The target was a Kazal-like domain of chicken ovoinhibitor. Its site combined a loop bearing methionine and tyrosine with neighbouring strands and one face of a helix, and the binder was an antibody Fv.

Target sequence: EVPELDCSKYKTSTLKDGRQVVACTMIYDPVCATNGVTYASECTLCAHNLEQRTNLGKRKNGRCEE

Starting design: VH: QVELVQSGAEVKKPGESLKISCKGSGYTSPRYLIGWVRQAPGKGLEWMGIIYVVISETRYSPSFQGQVTISADKSISTAYLQWSSLKASDTAMYYCARANLFVPPRPLDYWGQGTLVTVSS VL: DIALTQPASVSGSPGQSITISCTGTSSDIGRYNFVSWYQQHPGKAPKLMIYEVSKRPSGVSNRFSGSKSGNTASLTISGLQAEDEADYYCSSFDPNKNYGVFGGGTKLTVL

The predicted pose of the binder on its target:
């Protein structure tokens, strides 16, 4: 069963030039995204979706290689 | 195109303070970290620490904890490395380099040109 | 502090292959696939050649390859060319501590 990605729990802020960001910490708790890329955390996957206007999900918890 | 431009070379005396800079351009995403790397004359590379500029969160290697201050001004995409009191042993080339916050290996994929700091009496 | 061990120098002739080793511990090289290799020509900033043990950034020649076995990572350069003469550094990054460490560097001479 594919884990659900819930980005609503991560706070966003707006930069001076109007761009929105998710201010993630440097915590390493990796997730494997549906594009086959390992992200450092769920937060960074959610931030990628916001910044790049994508709709990637989680393929699994942990690194794609595991 | 990503560029990291560092401040110019410095000639200082022991005991003086110094703050050098690394300004990033060509990437509009805040997803990157800036790392600082030291290279003493004729020696290898030493990892000093990294900073996530957006929230000013830093991590120092143990050898440099308490020896330098890494800081940032996110409004101008600039990271800083500073000493309160320089020593002759601080004579070195100092590089800044970019790492990707989102991708776990965090290699240093783009490097500044270096800032040569010379500390002599 | 954790150190990565590299040979001080290696040499090879044009067209040959050479391998530079980088030995660490199970807590750095052995545990994670977060090994990178950097090339540095005299007077220049380092350039990333290999990341994540064996991946090449865009624009890096496929003559450069990386691997690891146990606690030792290796950089292999095939078809040596004069421009490959440089210093080479391995690096290991601990994602939980969020800092890296460099090996002592290896001077490659192309004879």
């Amino acid at each position: 069963e594919v884990p659900e990605l819930d980005c609503s729990k991560y706070k966003t802020s707006t930069l001076k030039d109007g761009r929105q960001v998710v201010a993630c910490t440097m915590i390493y708790d990796p997730v494997c995204a549906t594009n086959g890329v390992t992200y450092a955390s769920e937060c960074t996957l959610c931030a990628h979706n916001l910044e790049q206007r994508t709709n990637l999900g989680k393929r699994k918890n942990g690194r794609c290689e595991e | 195109q990503v560029e990291l431009v560092q401040s110019g070379a410095e000639v200082k005396k022991p005991g003086e303070s110094l703050k050098i800079s690394c300004k990033g351009s060509g990437y509009t995403s805040p997803r990157y970290l800036i790392g600082w790397v030291r290279q003493a004359p004729g020696k290898g590379l030493e990892w000093m620490g990294i900073i996530y500029v957006v929230i000013s969160e830093t991590r120092y290697s143990p050898s440099f904890q308490g020896q330098v201050t890494i800081s940032a001004d996110k409004s101008i995409s600039t990271a800083y490395l500073q000493w309160s009191s320089l020593k002759a042993s601080d004579t070195a080339m100092y590089y800044c380099a970019r790492a990707n916050l989102f991708v776990p290996p965090r290699p240093l994929d783009y490097w500044g040109q270096g800032t040569l700091v010379t500390v002599s009496s | 502090d954790i150190a990565l061990t590299q040979p001080a120098s290696v040499s090879g002739s044009p067209g040959q292959s050479i391998t530079i080793s980088c030995t660490g511990t199970s807590s750095d090289i052995g545990r994670y696939n977060f090994v990178s290799w950097y090339q540095q020509h005299p007077g220049k900033a380092p350039k990333l050649m290999i990341y994540e043990v064996s991946k090449r950034p865009s624009g890096v020649s496929n003559r450069f390859s990386g691997s690891k076995s146990g606690n030792t990572a290796s950089l292999t350069i095939s078809g040596l060319q004069a421009e490959d003469e440089a210093d080479y550094y391995c690096s290991s990054f601990d994602p939980n501590k969020n800092y890296g460490v460099f090996g002592g560097g290896t001077k490659l001479t192309v004879l």

All structures were modelled, so every effect on binding described here is a prediction rather than a measurement. Binder residues are marked HC (heavy chain) or LC (light chain) and numbered sequentially along each chain; unmarked residues belong to the target.

Initially, several binder loops surrounded Met26, CDR-H3 reached from Tyr28 to the helix, and HC Arg31 formed a salt bridge with Glu51.

## Step 1: HC Phe102Leu

HC Phe102Leu in CDR-H3 ranked level with the starting design, which remained the incumbent. Leucine kept the backbone hydrogen bond to Ala40 and the packing against Thr44 and His48, exchanging Ala47 and Glu51 for Tyr39. A smaller hydrophobic side chain apparently sufficed in this background.

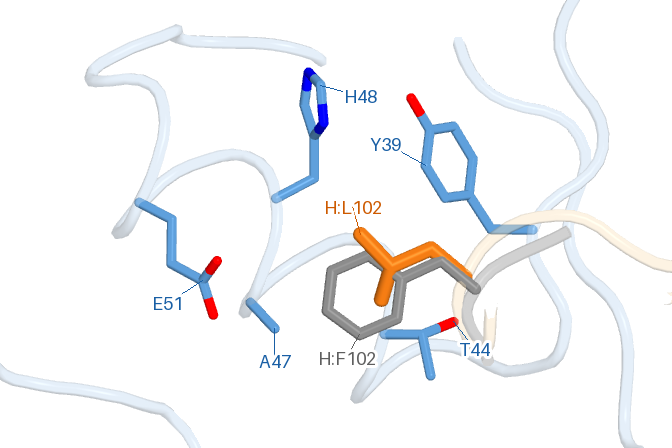
HC Phe102Leu beside Tyr39, Thr44 and His48, with the old side chain gray, the new one orange and target residues blue. The close-ups each come from a single predicted structure, whose polar contacts are dashed; some don't hold up in repeat predictions, and the text doesn't count them.

## Step 2: LC Glu52Tyr

LC Glu52Tyr in CDR-L2 made little predicted difference and was dropped. Glutamate had no stable contact, whereas tyrosine hydrogen-bonded to Glu65. HC Phe102 lost its packing against His48, possibly offsetting the new bond.

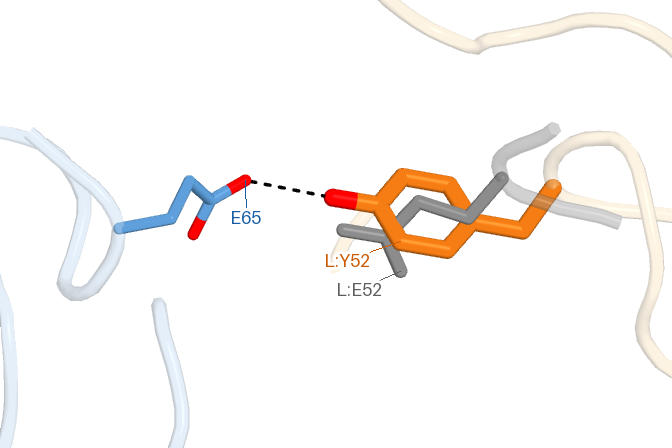
LC Glu52Tyr with Glu65.

## Step 3: HC Pro30Ser, HC Pro104Arg, LC Pro95Phe

Together, HC Pro30Ser, HC Pro104Arg and LC Pro95Phe underperformed in silico and were discarded. The prolines had contacted, respectively, Val21, the Tyr28/Thr38/Tyr39 patch and Tyr28. The variant could not be placed reliably, leaving its contacts unknown; reduced loop rigidity is one possible cause of the loss.

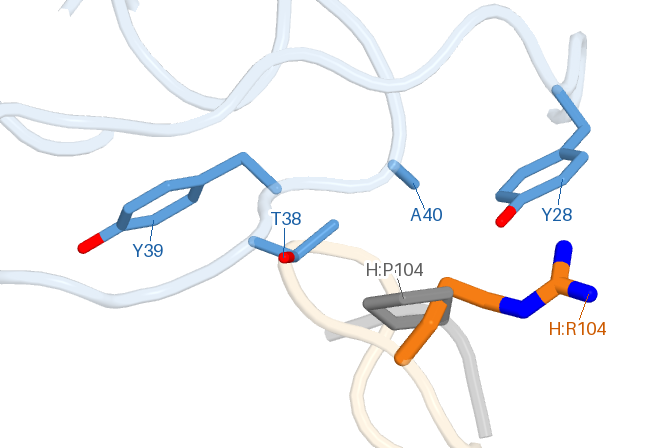
HC Pro104Arg with Tyr28, Thr38, Tyr39 and Ala40.

## Step 4: HC Ser29Gln

HC Ser29Gln in CDR-H1 gave a large predicted gain and became the incumbent. Serine had hydrogen-bonded to Glu51, while glutamine made no lasting contact, so local contacts did not explain the result. The benefit may have been indirect: in CDR-H2, HC Tyr52 now met Cys24, and HC Ile55 and HC Glu57 met Thr25.

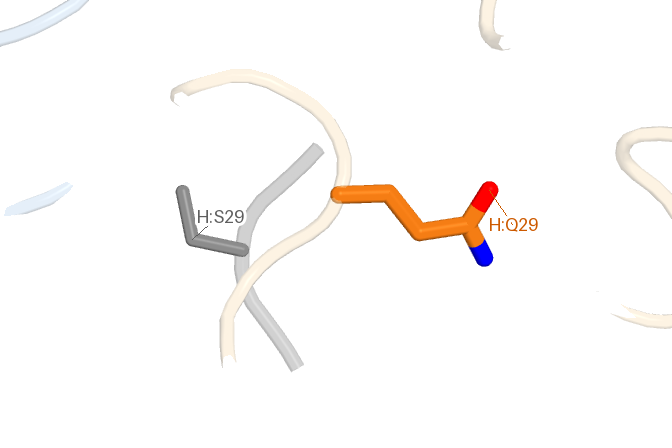
HC Ser29Gln, with the old binder superimposed on the new pose and no target residue near enough to draw.

## Step 5: HC Pro30Thr, HC Thr58Ile, LC Asn96Lys

With HC Pro30Thr, HC Thr58Ile and LC Asn96Lys, the design ranked higher, and all three were kept. HC Thr30 retained Val21 but lost Leu15, HC position 58 still only grazed Met26, and LC Lys96 lost a marginal contact with Tyr28. New packing elsewhere, including HC Ile50 on Met26 and HC Ile55 on Ala23, may have helped, but no single change could be credited.

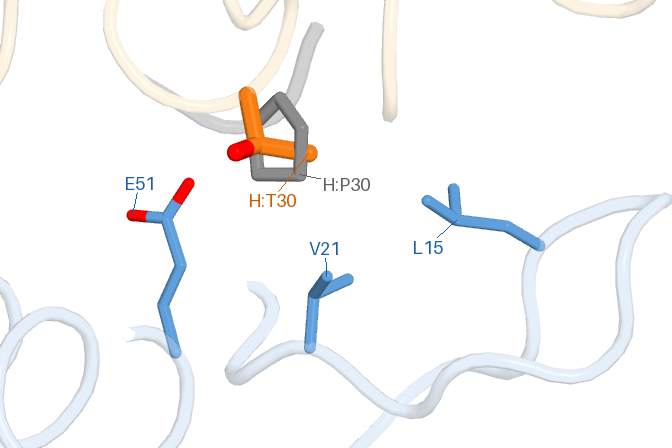
HC Pro30Thr with Leu15, Val21 and Glu51.

## Step 6: HC Val54Met

HC Val54Met in CDR-H2 left the ranking essentially unchanged and was not adopted. Valine had brushed Val21, and the longer methionine merely brushed Leu15 instead, finding no firm packing.

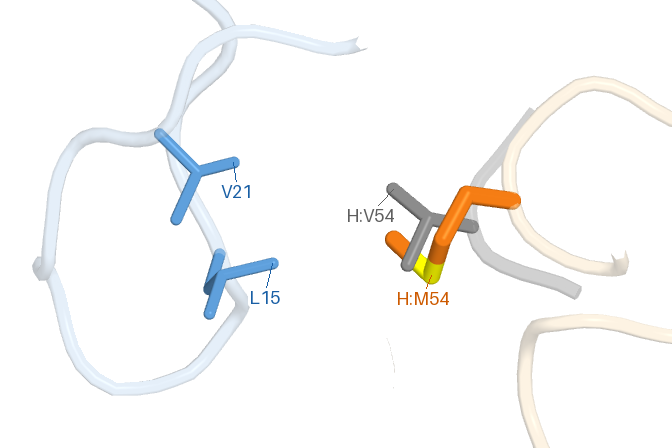
HC Val54Met with Leu15 and Val21.

## Step 7: HC Leu101Phe

HC Leu101Phe in CDR-H3 roughly matched the incumbent in silico and was set aside. The ring extended leucine's contact with Met26 to Cys24, Thr25 and Thr44. However, the incumbent's salt bridge from LC Glu52 to Arg63 disappeared, perhaps cancelling any benefit.

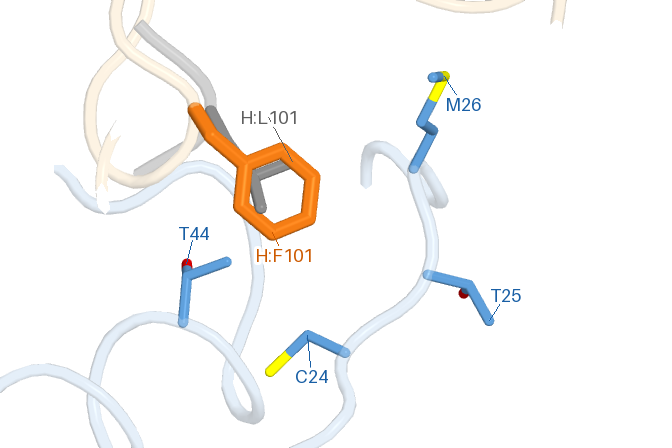
HC Leu101Phe with Cys24, Thr25, Met26 and Thr44.

## Step 8: HC Pro104Arg

The modelled interaction got weaker with HC Pro104Arg alone, and the incumbent stood. Proline had rested against Tyr28, Thr38, Tyr39 and Ala40. Arginine added a hydrogen bond to Thr38 and a salt bridge to Glu65 but gave up Tyr39 and Ala40. This patch seemed to suit a compact, rigid ring better than a long, charged chain.

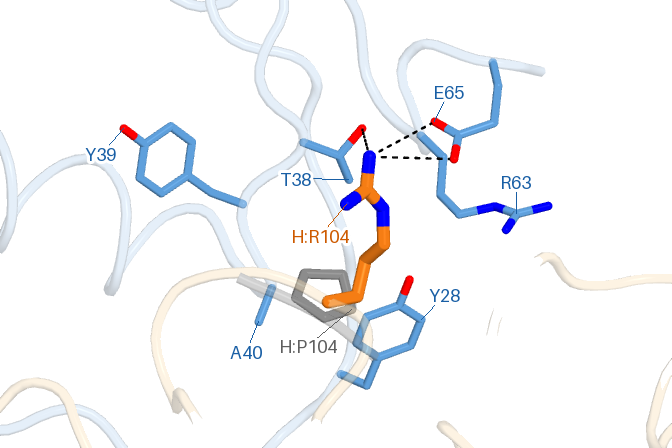
HC Pro104Arg with Tyr28, Thr38, Tyr39, Ala40 and Glu65.

## Step 9: HC Ile55Phe

HC Ile55Phe in CDR-H2 brought neither a predicted gain nor a loss and was dropped. Packing shifted from Ala23 and Thr25 to Ser13, Val22 and Ala23, suggesting that the ring relocated the contact without improving it.

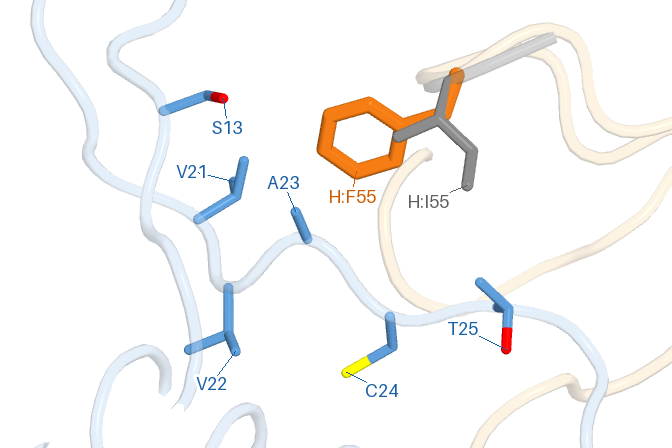
HC Ile55Phe with Ser13, Val22, Ala23 and Thr25.

## Step 10: HC Arg31Lys, Arg59Val, Pro104Thr

Combining HC Arg31Lys, HC Arg59Val and HC Pro104Thr produced a predicted loss, so none was kept. Although still positive, lysine lost arginine's salt bridge to Glu51 and hydrogen bond to His48. Threonine lost proline's contacts with Thr38 and Tyr39. Valine packed against Met26, which HC Arg59 had only skimmed, but apparently could not compensate.

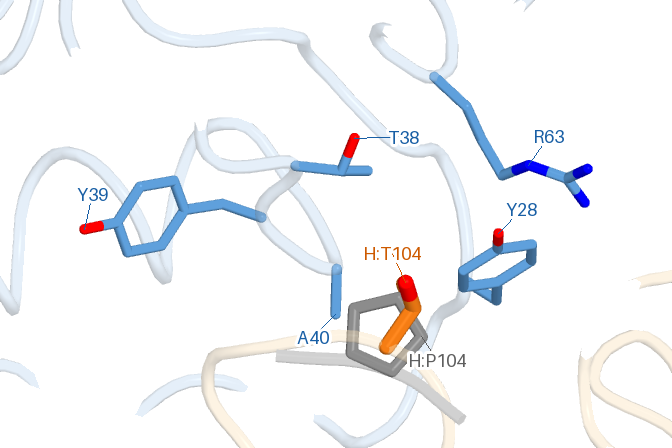
HC Pro104Thr with Tyr28, Thr38, Tyr39 and Ala40.

## Step 11: HC Phe102Leu, LC Tyr32Asp

HC Phe102Leu with LC Tyr32Asp ranked lower and was discarded. In CDR-L1, aspartate hydrogen-bonded to Tyr28 and paired with Arg63, where tyrosine had made no stable contact. Leucine again lost Ala47, and HC Arg31 lost its bond to His48. A looser hold on the helix may have mattered, although leucine alone had been neutral in step 1.

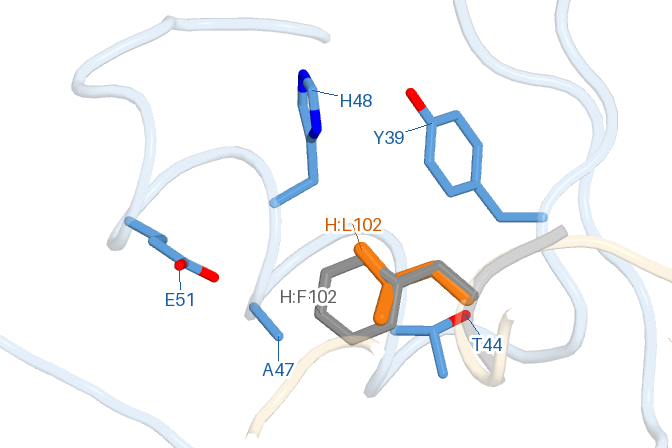
HC Phe102Leu with Tyr39, Thr44, Ala47 and His48.

## Step 12: HC Arg31Asn, Tyr52Arg, Glu57Leu

HC Arg31Asn, HC Tyr52Arg and HC Glu57Leu made the modelled interaction much weaker and were rejected. The short, neutral asparagine lost the bonds to His48 and Glu51. Leucine preserved packing on Thr25 and Met26 but lacked glutamate's hydrogen bond to the Met26 backbone. These losses plausibly outweighed the bonds that HC Arg52, replacing a lightly engaged tyrosine, formed with Glu51 and the Val22 backbone.

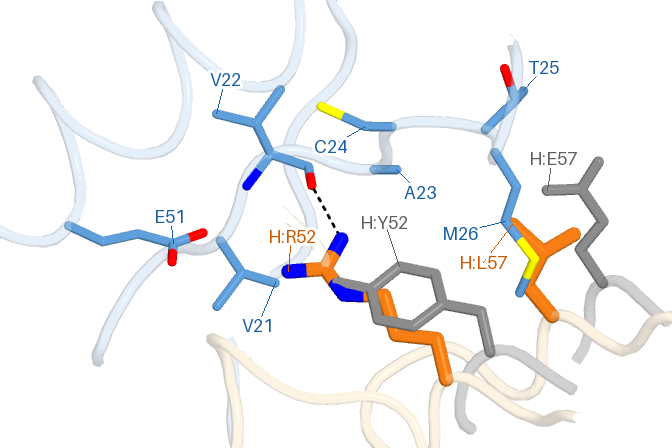
HC Tyr52Arg and HC Glu57Leu with Val22, Thr25, Met26 and Glu51.

## Step 13: HC Val54Leu, LC Tyr32Asp

The pair HC Val54Leu and LC Tyr32Asp outperformed the incumbent in silico and replaced it. Whereas valine had grazed Val21, the longer leucine packed against Ala23, a contact HC Ile55 gave up. LC position 32 had no persistent contact before or after. This modest rearrangement did not clearly explain the gain, and neither change was isolated.

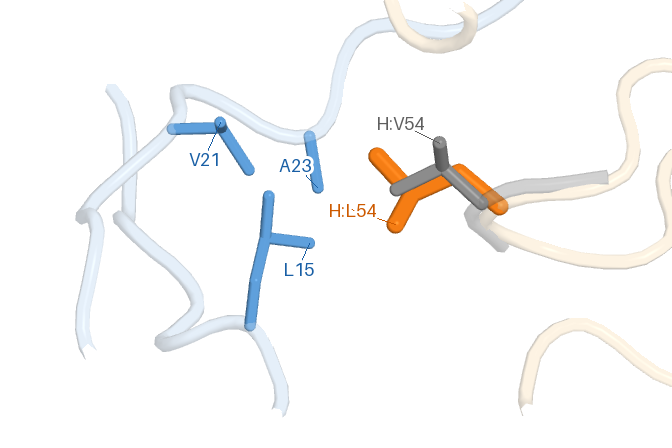
HC Val54Leu with Leu15, Val21 and Ala23.

## Step 14: HC Val103Trp, Arg106Val

HC Val103Trp and HC Arg106Val, both in CDR-H3, ranked lower and were not retained. Tryptophan left Val37 and spread across Tyr28, Thr38, Tyr39, Ala40 and Arg63, while HC Val106 lost arginine's faint contacts. HC Phe102 lost its backbone bond to Ala40 and HC Pro104 its packing on Tyr28, suggesting that the bulky indole displaced its neighbours.

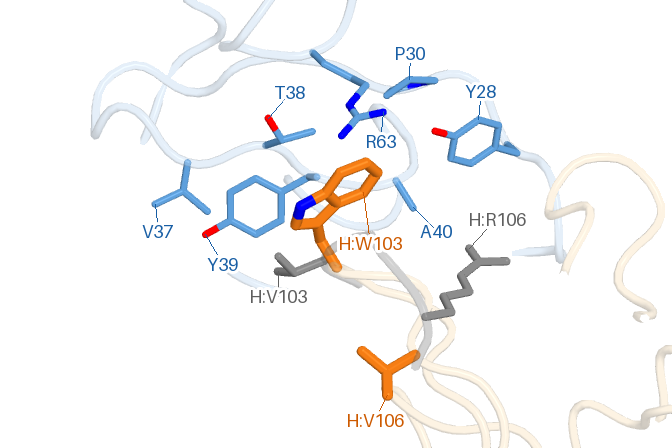
HC Val103Trp and HC Arg106Val with Tyr28, Val37, Tyr39, Ala40 and Arg63.

## Step 15: HC Thr30Arg, Pro104Leu

HC Thr30Arg plus HC Pro104Leu underperformed in silico, leaving the incumbent in place. Replacing a loosely engaged threonine, arginine packed on Val21 and paired with Glu51, but approached the like-charged Arg19. Leucine gained a backbone bond to Thr38 while losing packing on Thr38 and Tyr39. Either repulsion or poorer fit could have been responsible.

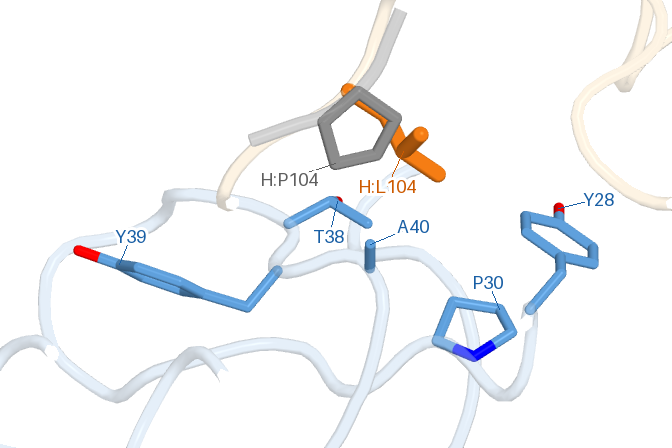
HC Pro104Leu with Tyr28, Thr38, Tyr39 and Ala40.

## Step 16: HC Ala99Gly, Phe102Gly

HC Ala99Gly and HC Phe102Gly caused a large predicted loss and were discarded. HC position 99 had no stable contact in either form. HC Gly102 kept the backbone bonds to Ala40 and Thr44 but lost all packing on the helix, and HC Arg31 lost its bonds to His48 and Glu51. Removing the ring probably mattered, and both glycines may have loosened CDR-H3.

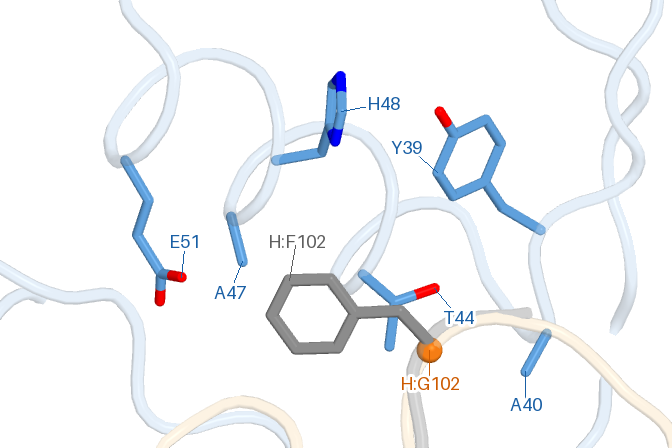
HC Phe102Gly with Ala40, Thr44, Ala47 and His48.

## Step 17: HC Ile55Thr, Phe102Leu, Val103Thr

After HC Ile55Thr, HC Phe102Leu and HC Val103Thr, the modelled interaction got weaker, and the incumbent was retained. HC Thr55 lost packing on Thr25, HC Thr103 only skimmed Val37 and Tyr39, and leucine exchanged Ala47 for Tyr39. The polar threonines may have been poor substitutes for hydrophobic packing, though their effects were not separated.

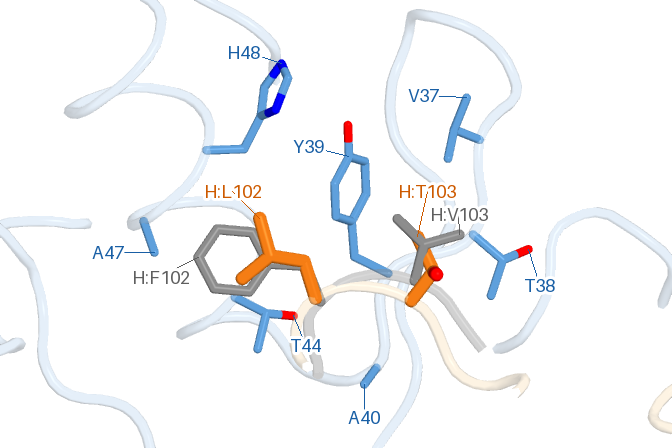
HC Phe102Leu and HC Val103Thr with Val37, Tyr39, Thr44 and His48.

## Final design

The step 13 design was the best overall and ranked far higher than the start. It carried HC Ser29Gln, HC Pro30Thr, HC Val54Leu, HC Thr58Ile, LC Tyr32Asp and LC Asn96Lys, and its interface was modelled with confidence.

Final sequence: VH: QVELVQSGAEVKKPGESLKISCKGSGYTQTRYLIGWVRQAPGKGLEWMGIIYVLISEIRYSPSFQGQVTISADKSISTAYLQWSSLKASDTAMYYCARANLFVPPRPLDYWGQGTLVTVSS VL: DIALTQPASVSGSPGQSITISCTGTSSDIGRDNFVSWYQQHPGKAPKLMIYEVSKRPSGVSNRFSGSKSGNTASLTISGLQAEDEADYYCSSFDPKKNYGVFGGGTKLTVL

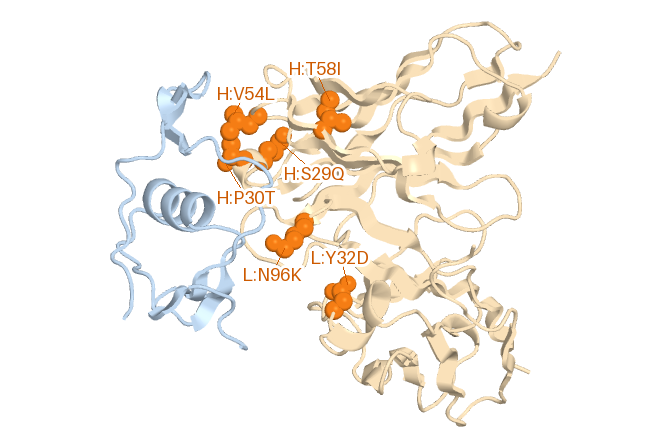
The final complex, with the target pale blue, the binder pale orange and side chains differing from the start as orange spheres.

## What the target favored

The predictions favored a hydrophobic, closely fitting CDR-H3. HC Phe102 covered Thr44, Ala47 and His48 while its backbone bonded to Ala40, compact HC Val103 met Val37 and Tyr39, and rigid HC Pro104 fitted between Tyr28 and residues 38 to 40. Nonpolar HC Leu33, HC Ile50 and HC Leu101 surrounded Met26, HC Leu54 and HC Ile55 covered Ala23 and Thr25, and LC Phe34 and LC Pro95 met Tyr28.

The favored polar anchors were arginine at HC 31, reaching His48 and Glu51, and hydrogen-bonding side chains at HC 57 and LC 98, facing the Met26 backbone. Predicted gains came from changes around this core, most clearly HC Ser29Gln. Designs ranked lower when they replaced HC Pro104 or, in combination with other changes, replaced HC Arg31, stripped HC 102 of its side chain, or made HC 103 bulky or polar. Larger rings and extra salt bridges did not by themselves strengthen predicted binding.